Designing an antibody Fv against the Photorhabdus adhesin, one round at a time

The target is an adhesin from Photorhabdus, and the sequence shown may be one domain of it.

Target sequence: MDISIESSALTLETDGQLLDNQQGRILSEGATTVTSGQLDNTAGRLQSGGDMTVDTRGHWLANPRNTNPKGGQLLSGGHLTLRTGDINNTGGMIAADGKTTLTSTALNNTQGLDRLNGDTGAWAA

Starting antibody Fv, heavy-chain then light-chain variable domain: VH: EVKLLESGGGLVKPGGSLKLSCTASGITFRGFKMSWVRQIPEKRLEWVASIYNEESIRYPDSVAGRFTISRDNVRNILYLQMSSLRSEDTALYYCARGILYSYWGQGTLVTVSS VL: DIVMTQAAFSNPVTLGTSASISCRSTKSLLELGLLDSLYWYLQKPGQSPQLLIYQLSNRASGVPNRFSSSGSGTDFTLRISRVEAEDVGVYYCAQKGLRSTTFGGGTKLEIK

Structure prediction before any mutation:
Amino acid sequence: MDISIESSALTLETDGQLLDNQQGRILSEGATTVTSGQLDNTAGRLQSGGDMTVDTRGHWLANPRNTNPKGGQLLSGGHLTLRTGDINNTGGMIAADGKTTLTSTALNNTQGLDRLNGDTGAWAA
Amino acid sequence: EVKLLESGGGLVKPGGSLKLSCTASGITFRGFKMSWVRQIPEKRLEWVASIYNEESIRYPDSVAGRFTISRDNVRNILYLQMSSLRSEDTALYYCARGILYSYWGQGTLVTVSS
Amino acid sequence: DIVMTQAAFSNPVTLGTSASISCRSTKSLLELGLLDSLYWYLQKPGQSPQLLIYQLSNRASGVPNRFSSSGSGTDFTLRISRVEAEDVGVYYCAQKGLRSTTFGGGTKLEIK
Repeated sequence: MDISIESSALTLETDGQLLDNQQGRILSEGATTVTSGQLDNTAGRLQSGGDMTVDTRGHWLANPRNTNPKGGQLLSGGHLTLRTGDINNTGGMIAADGKTTLTSTALNNTQGLDRLNGDTGAWAA
Repeated sequence: EVKLLESGGGLVKPGGSLKLSCTASGITFRGFKMSWVRQIPEKRLEWVASIYNEESIRYPDSVAGRFTISRDNVRNILYLQMSSLRSEDTALYYCARGILYSYWGQGTLVTVSS
Repeated sequence: DIVMTQAAFSNPVTLGTSASISCRSTKSLLELGLLDSLYWYLQKPGQSPQLLIYQLSNRASGVPNRFSSSGSGTDFTLRISRVEAEDVGVYYCAQKGLRSTTFGGGTKLEIK
């Protein structure tokens, strides 16, 4: 699934259901707000030009690299706020140009190509 | 139709200062990352500044500490304050809108010469 | 950091035939997970640059489908099928990271 939005902020709301962006691309030139159940961004790209907030309502966030050489990418051009359950970032990239705030139950950041920029979240890989 | 219009270029001596402006019209300015990109006389393009807001401002090492990007979201104007100018800063300076650089202005020429 | 390299001139092409423009990075964008950071811009004579391709292979709005882009690792190619006179100009690849942008030196497309 590929979505590109050049002109406005993006809001994604799935009513507590899975947001499936596996191998997909979601691009916003402005701010992005995601409220979902589980968020599967395996080998996907979720990118905002401005601030990004992701709230999985206590459900897991998957941002790993699969067998495809393209890893999961969750990129904010501003601040990044993640409120999630367990985060799998194995081989993935989570980054912000501004401050990163993580509220999550666990973080697996093994073999990641990424770094968390800005203020450090609560977890270490 | 011109959507982004740069101004404020001119001739300046090494060590001098200059402030560039870029006015947006007919396109949305607020909420977009804005950038300055310069084109050196040998046709090389070089990114020199980006701003989303006051907490998201970036410069390459070549201009860090000498250039200051700012924006006025009420008037839809992007600024570049340049100081301690050097001959290698001579270029045509463009503003560009968005993370894709989907819109470019026509450029304003800055010449730094003794 | 990553340097993008282009030859200054393409081989001249006949109108209506295909052209290819190459771009090389000093680090593997595949290994770094940055393939979607590759962009192409066109600067026609006397004009400002314009977006042509974003995120490796996506055409910008209004760009004809005779333009395509591909590549992996360190090697990237913009292909133009059925070259037209309006395609004359300088083509720049760029690597656009989250915080910075680095342009190639540009390749001038010449028509025989």

The structures and the binding effects described here are all computed estimates, and only experiments could confirm them. Binder residues carry the prefix H: (heavy chain) or L: (light chain) and are numbered sequentially along each chain; residues without a prefix belong to the target.

Round 1 starts from the design above, which serves as the template, meaning the best design so far. It makes one change, L:glutamine 55 to leucine, in the second CDR loop of the light chain. Computed binding stays about level, so the template is kept. L:Gln55 hydrogen-bonds to the target's Arg25. L:Leu55 still reaches Arg25 through a backbone hydrogen bond, and its side chain now rests against Leu27 and Arg45. The new nonpolar contact probably makes up for the lost polar one.

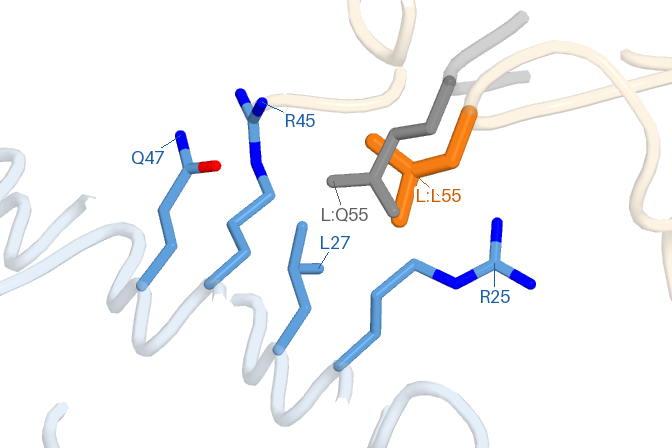
Close-up of L:glutamine 55 to leucine with target residues Arg25, Leu27, Arg45 and Gln47; the old side chain is gray, the new one orange and the target's residues blue. Throughout, dashed lines are the polar contacts of just the one model drawn; only those that persist from model to model count as bonds in the text.

Round 2 returns to the same position with L:glutamine 55 to tyrosine. This change is disfavored by the calculation, and the template stands. L:Tyr55 lies against target Leu27 but has no hydrogen bond to Arg25, whereas both glutamine and leucine keep one. Nearby, L:Tyr54 and H:Leu100 lose their own contact with Leu27. A likely reading is that the bulky ring takes over a nonpolar patch that was already in use.

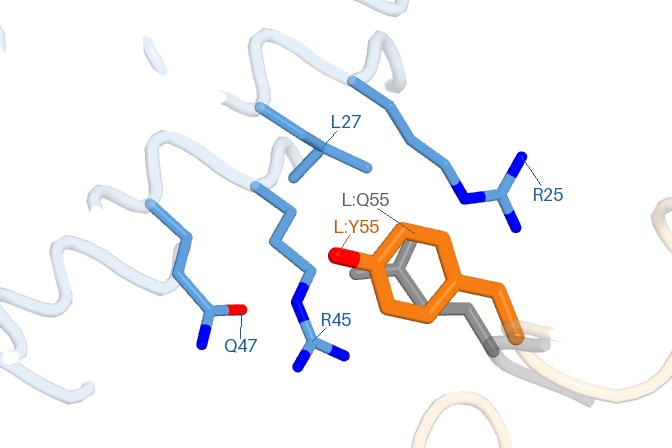
Close-up of L:glutamine 55 to tyrosine with target residues Arg25, Leu27, Arg45 and Gln47.

Round 3 combines four changes: H:serine 56 to glycine, H:leucine 100 to threonine, L:aspartate 36 to asparagine and L:leucine 98 to isoleucine. The set is predicted to be severely damaging, and the template does not move. In the template, H:Ser56 hydrogen-bonds to target Asp97, H:Leu100 covers Leu27 and Glu29, L:Asp36 forms a salt bridge with Lys70, and L:Leu98 sits against Ala95, Ala96 and Asp97. The variant's own pose is too uncertain to read. Asparagine has no charge to pair with Lys70, which may contribute, but the four effects cannot be separated.

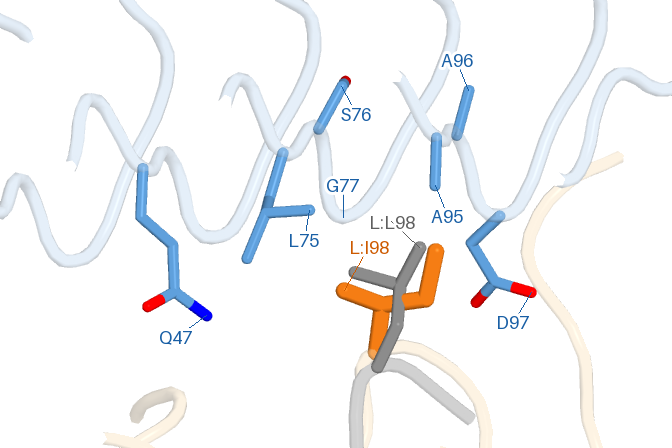
Close-up of L:leucine 98 to isoleucine with target residues Gln47, Leu75, Ser76, Gly77, Ala95, Ala96 and Asp97.

Round 4 also makes four changes: H:glutamate 55 to aspartate, H:isoleucine 99 to asparagine, H:leucine 100 to glutamine and L:glutamate 31 to arginine. Computed binding goes down sharply, and the template is retained. H:Glu55 begins with a hydrogen bond to target His79. H:Ile99 and H:Leu100, in the third heavy-chain CDR loop, cover Gln47, Gly49, Leu27 and Glu29, while L:Glu31 has no steady contact. Again the new pose cannot be trusted. Swapping two neighboring nonpolar side chains for polar ones probably costs nonpolar contact, though no single change can be blamed.

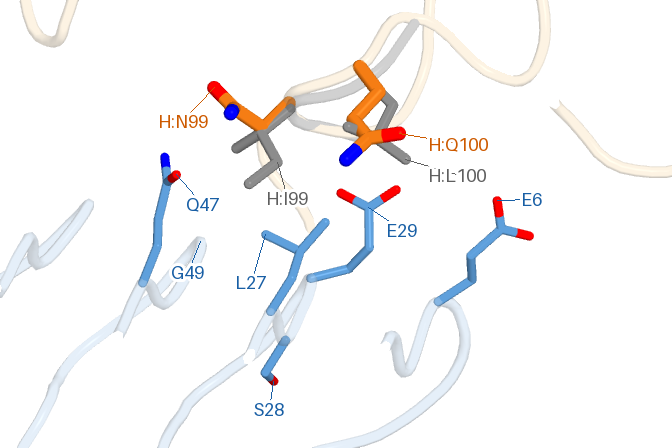
Close-up of H:isoleucine 99 to asparagine and H:leucine 100 to glutamine, laid onto the earlier design's pose, with target residues Glu6, Leu27, Ser28, Glu29, Gln47 and Gly49.

Round 5 makes a single change in the first light-chain CDR loop, L:leucine 35 to glutamate. It is predicted to be advantageous, and the variant becomes the new template. Neither L:Leu35 nor L:Glu35 has a steady contact with the target, so the contacts do not explain the gain.

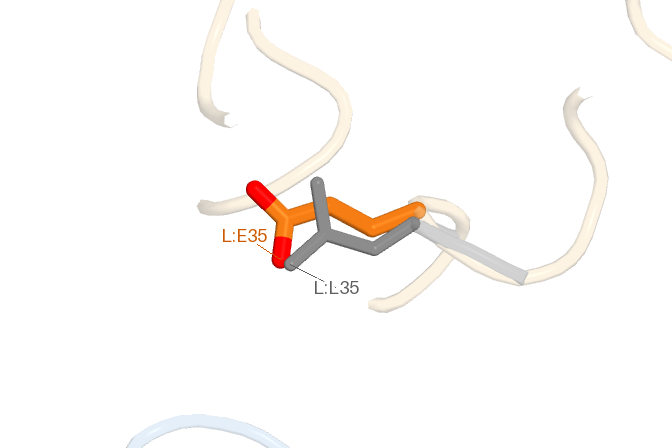
Close-up of L:leucine 35 to glutamate, with no target residue close enough to be drawn.

Round 6 tries L:leucine 32 to tyrosine in the same loop. The change is predicted to be tolerated, with no real difference, so the template remains. L:Leu32 only grazes target Met93, Arg115 and Leu116, and L:Tyr32 only grazes Leu113. With so little contact before or after, a small effect is unsurprising.

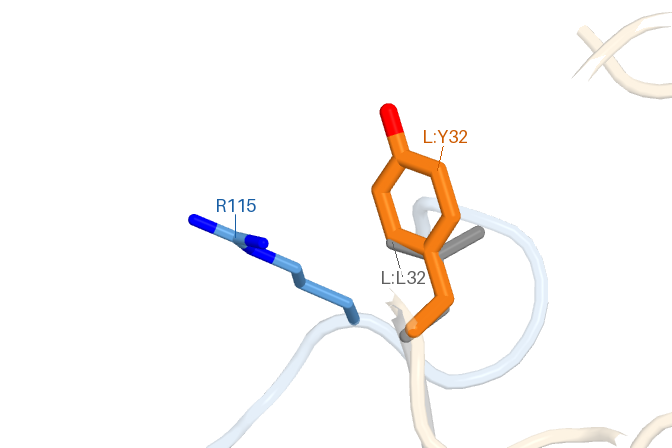
Close-up of L:leucine 32 to tyrosine with target residue Arg115.

Round 7 pairs H:glycine 31 to serine with L:serine 57 to leucine. Together they leave computed binding roughly unchanged, and the template carries on. H:Gly31 sits loosely beside Glu29, Gly30 and Ala31 of the target; H:Ser31 does the same and also comes near Ser8. L:Ser57 brushes Arg25, and L:Leu57 loses even that. Both positions seem to lie at the margin of the interface in this template.

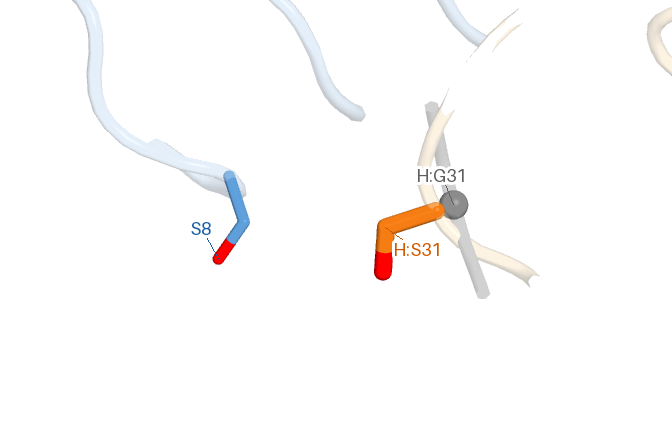
Close-up of H:glycine 31 to serine with target residue Ser8.

Round 8 joins H:phenylalanine 32 to leucine with H:leucine 100 to glutamate. The pair is predicted to bind more weakly, and the template is unchanged. H:Phe32 rests against target Ser7 and Glu29, while H:Leu32 keeps only Glu29. H:Leu100 covers Leu27 and Glu29 and adds a backbone hydrogen bond to Glu29; H:Glu100 loses Leu27 and that bond. It also places a negative charge beside the negative Glu29, and repulsion there is a plausible part of the loss, though the smaller side chain at 32 may share in it.

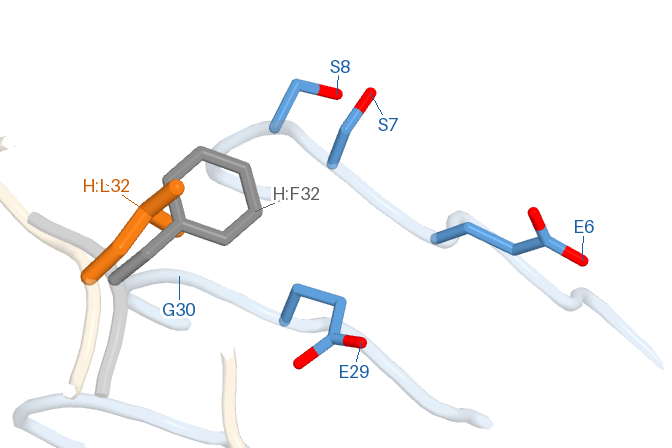
Close-up of H:phenylalanine 32 to leucine with target residues Glu6, Ser7, Ser8, Glu29 and Gly30.

Round 9 makes four changes: H:leucine 100 to alanine, L:leucine 34 to tyrosine, L:tyrosine 54 to arginine and L:threonine 102 to isoleucine. The combination is predicted to diminish binding, and the template holds. H:Ala100 keeps the backbone hydrogen bond to target Glu29 but no longer covers Leu27. L:Tyr34 gains contact with Leu116, and L:Arg54 trades Leu27 for a salt bridge with Glu6. L:102 has no steady contact either way. The new contacts evidently do not offset the cost, which may lie in lost nonpolar cover over Leu27, where two of the changes act.

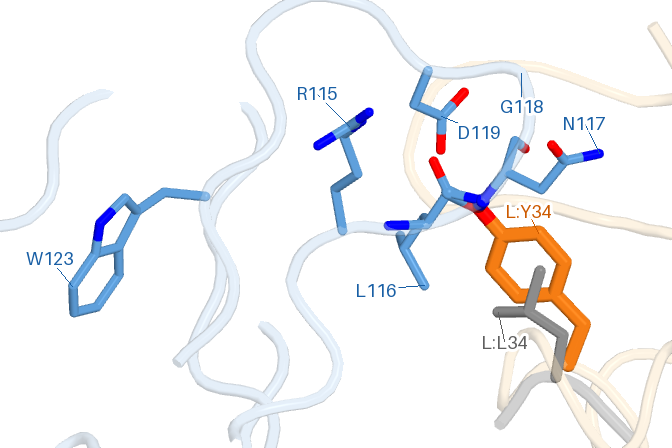
Close-up of L:leucine 34 to tyrosine with target residues Arg115, Leu116, Asn117, Gly118, Asp119 and Trp123.

Round 10 combines H:lysine 33 to arginine with L:asparagine 58 to leucine. The pair is favored by the calculation and becomes the new template. H:Lys33 makes a salt bridge with target Asp97; H:Arg33 keeps it and adds a hydrogen bond to the backbone of Gly77. L:Asn58 merely skims Arg25, whereas L:Leu58 settles against it. Some contacts of H:Tyr52 with Asp51 and Gly78 are lost. Arginine keeps the positive charge while offering more hydrogen-bonding capacity, which may help, but the gain belongs to the pair.

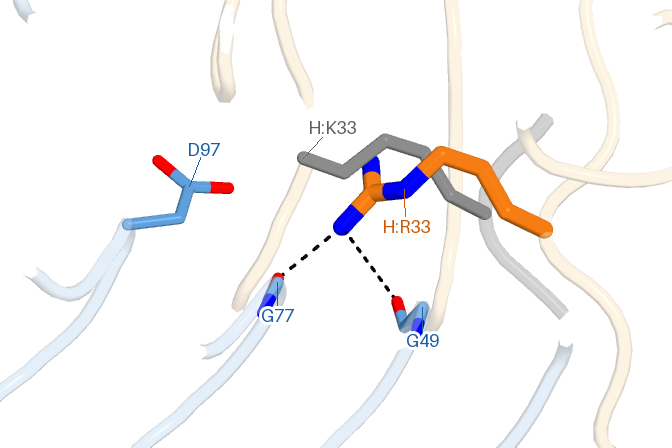
Close-up of H:lysine 33 to arginine with target residues Gly49, Gly77 and Asp97.

Round 11 makes four changes: H:phenylalanine 32 to tyrosine, H:glutamate 54 to valine, H:leucine 100 to lysine and L:glutamine 55 to leucine. Together they are predicted to boost binding, and this variant is the new template. H:Tyr32 keeps its place against target Ser7, Ser8 and Glu29 and adds hydrogen bonds to the backbones of Glu6 and Ser8. H:Lys100 still covers Leu27 and Glu29, and gains a salt bridge with Glu6 and a hydrogen bond to Ser4. L:Leu55 again lies against Leu27 and Arg45; on its own, in round 1, it made little difference. H:54 has no steady contact before or after. A positive charge suits this acidic patch, a likely but unproven source of the gain.

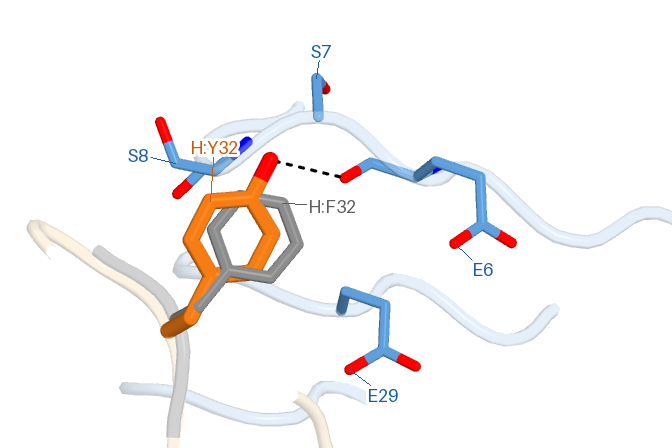
Close-up of H:phenylalanine 32 to tyrosine with target residues Glu6, Ser7, Ser8 and Glu29.

Round 12 tests H:tyrosine 32 to lysine, H:glutamate 55 to asparagine, H:arginine 58 to lysine and L:glycine 97 to methionine. Computed binding falls heavily, so the template stays in place. H:Lys32 keeps a hydrogen bond to the backbone of target Ser7 but not those to Glu6 and Ser8. H:Asn55 loses its hydrogen bond to His79. H:Arg58 has a salt bridge and a backbone-directed hydrogen bond to Asp97, and H:Lys58 has neither. L:Met97 makes no steady contact. Losing the charge pairing at Asp97 is a reasonable suspect, but the changes are not isolated.

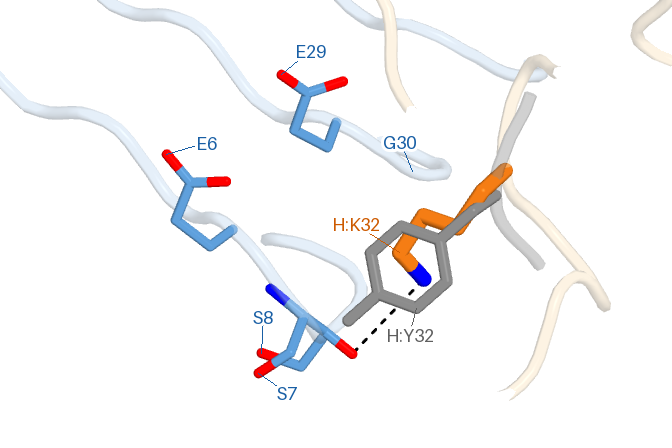
Close-up of H:tyrosine 32 to lysine with target residues Glu6, Ser7, Ser8, Glu29 and Gly30.

Round 13 changes one residue in the second heavy-chain CDR loop, H:glutamate 55 to serine. It is predicted to be tolerated, with binding about equal, and the template is kept. H:Glu55 hydrogen-bonds to target His79; H:Ser55 only skirts His79, Asp97 and Gly98. That hydrogen bond therefore appears to contribute little overall.

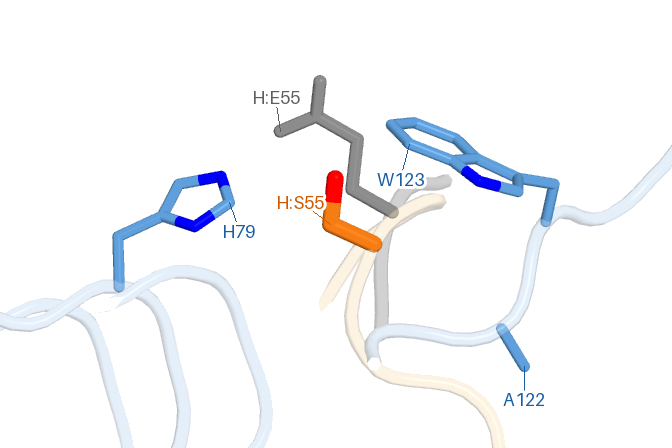
Close-up of H:glutamate 55 to serine with target residues His79, Ala122 and Trp123.

Round 14 pairs H:tyrosine 52 to histidine with L:serine 37 to alanine. The calculation disfavors the pair, and the template survives. H:Tyr52 lies against target Gly50, Asp51 and Gly78 and hydrogen-bonds to the backbone of Asp51; H:His52 keeps only Gly50. L:37 lightly touches Arg45 in both versions. The smaller ring at H:52 covers less of the target, which probably matters more, although the two changes were not tested apart.

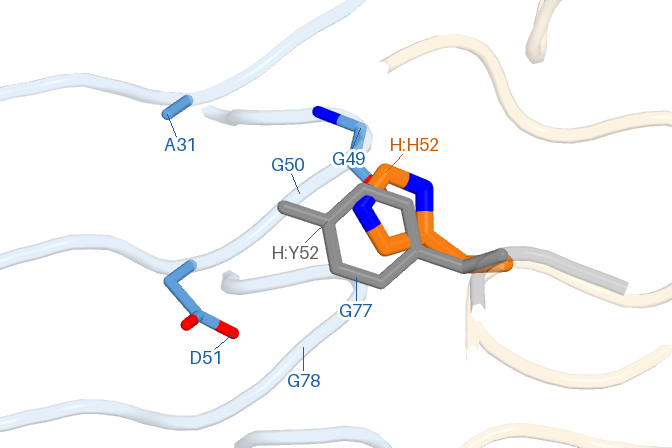
Close-up of H:tyrosine 52 to histidine with target residues Ala31, Gly49, Gly50, Asp51, Gly77 and Gly78.

Round 15 makes one change, H:serine 56 to lysine. It is predicted to bind more weakly, leaving the template as it is. H:Ser56 hydrogen-bonds to target Asp97. H:Lys56 also engages Asp97, yet H:Arg33 loses its salt bridge there and H:Tyr52 loses Asp51. With positive side chains already gathered around Asp97, another one probably competes rather than adds.

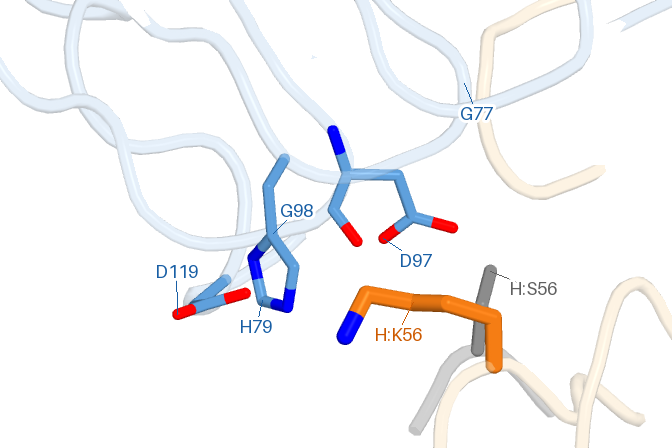
Close-up of H:serine 56 to lysine with target residues Gly77, His79, Asp97, Gly98 and Asp119.

Round 16 combines H:tyrosine 32 to isoleucine with L:glutamate 35 to leucine, the latter undoing round 5. Computed binding barely shifts, and the template persists. H:Ile32 still sits against target Ser8 and Glu29 but gives up the hydrogen bonds to Glu6 and Ser8. Meanwhile H:Arg97 gains a salt bridge with Glu6 and H:Ser102 a hydrogen bond to it, which may compensate. L:35 has no steady contact in either form.

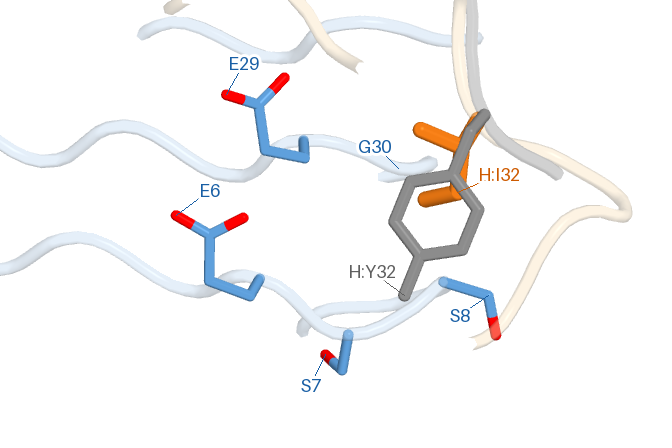
Close-up of H:tyrosine 32 to isoleucine with target residues Glu6, Ser7, Ser8, Glu29 and Gly30.

Round 17 makes four changes: H:tyrosine 32 to lysine, L:glycine 33 to tyrosine, L:aspartate 36 to histidine and L:leucine 98 to phenylalanine. The set is predicted to be highly damaging, and the template is not replaced. L:Tyr33 and L:Phe98 actually touch more of the target, including Arg65 and Leu75 respectively. H:Lys32, however, loses its tyrosine's hydrogen bonds, and L:His36 loses the salt bridge with Lys70 and lies against Arg25 and Arg45 instead. Giving up the negative charge at L:36 may be part of the cost; the individual shares are unknown.

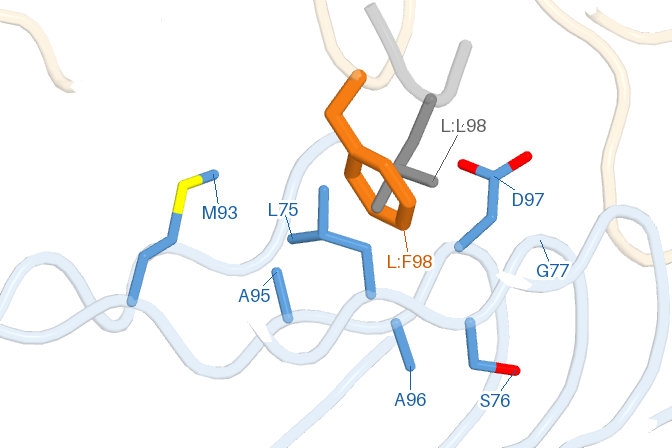
Close-up of L:leucine 98 to phenylalanine with target residues Leu75, Ser76, Gly77, Met93, Ala95, Ala96 and Asp97.

The best design overall is therefore the one from round 11, predicted to bind far more tightly than the starting Fv: VH: EVKLLESGGGLVKPGGSLKLSCTASGITFRGYRMSWVRQIPEKRLEWVASIYNVESIRYPDSVAGRFTISRDNVRNILYLQMSSLRSEDTALYYCARGIKYSYWGQGTLVTVSS VL: DIVMTQAAFSNPVTLGTSASISCRSTKSLLELGLEDSLYWYLQKPGQSPQLLIYLLSLRASGVPNRFSSSGSGTDFTLRISRVEAEDVGVYYCAQKGLRSTTFGGGTKLEIK

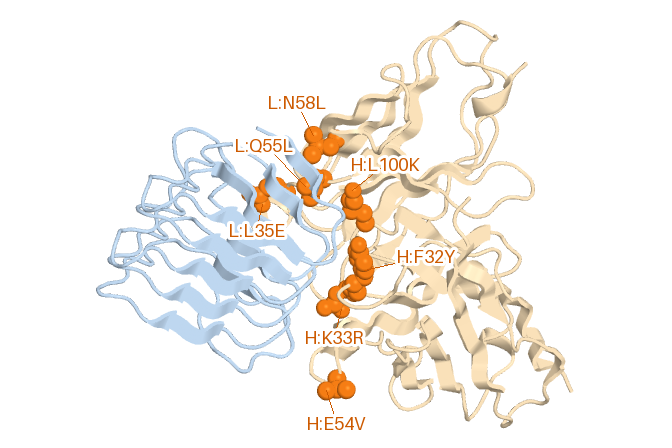
The whole final complex, with the target pale blue, the binder pale orange and the side chains that differ from the start shown as orange spheres.

Taken together, the predictions favor a binder that matches the target's charges while keeping its nonpolar patches covered. Target Asp97 draws positive side chains: H:Arg33, H:Arg58 and L:Arg99 all pair with it, and H:56 is better left as a small serine than made a further lysine. Near Glu6 and Glu29, H:100 seems to want a long side chain that covers Leu27 and ends in a positive charge. Lysine there belongs to a favored set, while alanine, threonine, glutamine and glutamate all appear in disfavored ones.

H:32 suits tyrosine, though isoleucine was tolerated alongside another change; lysine appears only in two heavily disfavored sets. H:52 is best kept as tyrosine, against Gly50, Asp51 and Gly78. On the light chain, L:36 should probably stay aspartate for Lys70, and L:98 leucine for Ala95 and Ala96, since every set that altered them fared far worse. L:55 accepts glutamine or leucine but not tyrosine, and leucine at L:58 comes from a favored pair.

Some positions allow more freedom. H:55 tolerates serine, and L:32 tolerates tyrosine. Glutamate at L:35 helped when tested alone, yet reversing it later, together with a change at H:32, cost nothing clear, so its value remains uncertain. The main things to avoid are a negative charge beside Glu29, the loss of positive charge facing Asp97, and the assumption that more contacts must mean tighter predicted binding.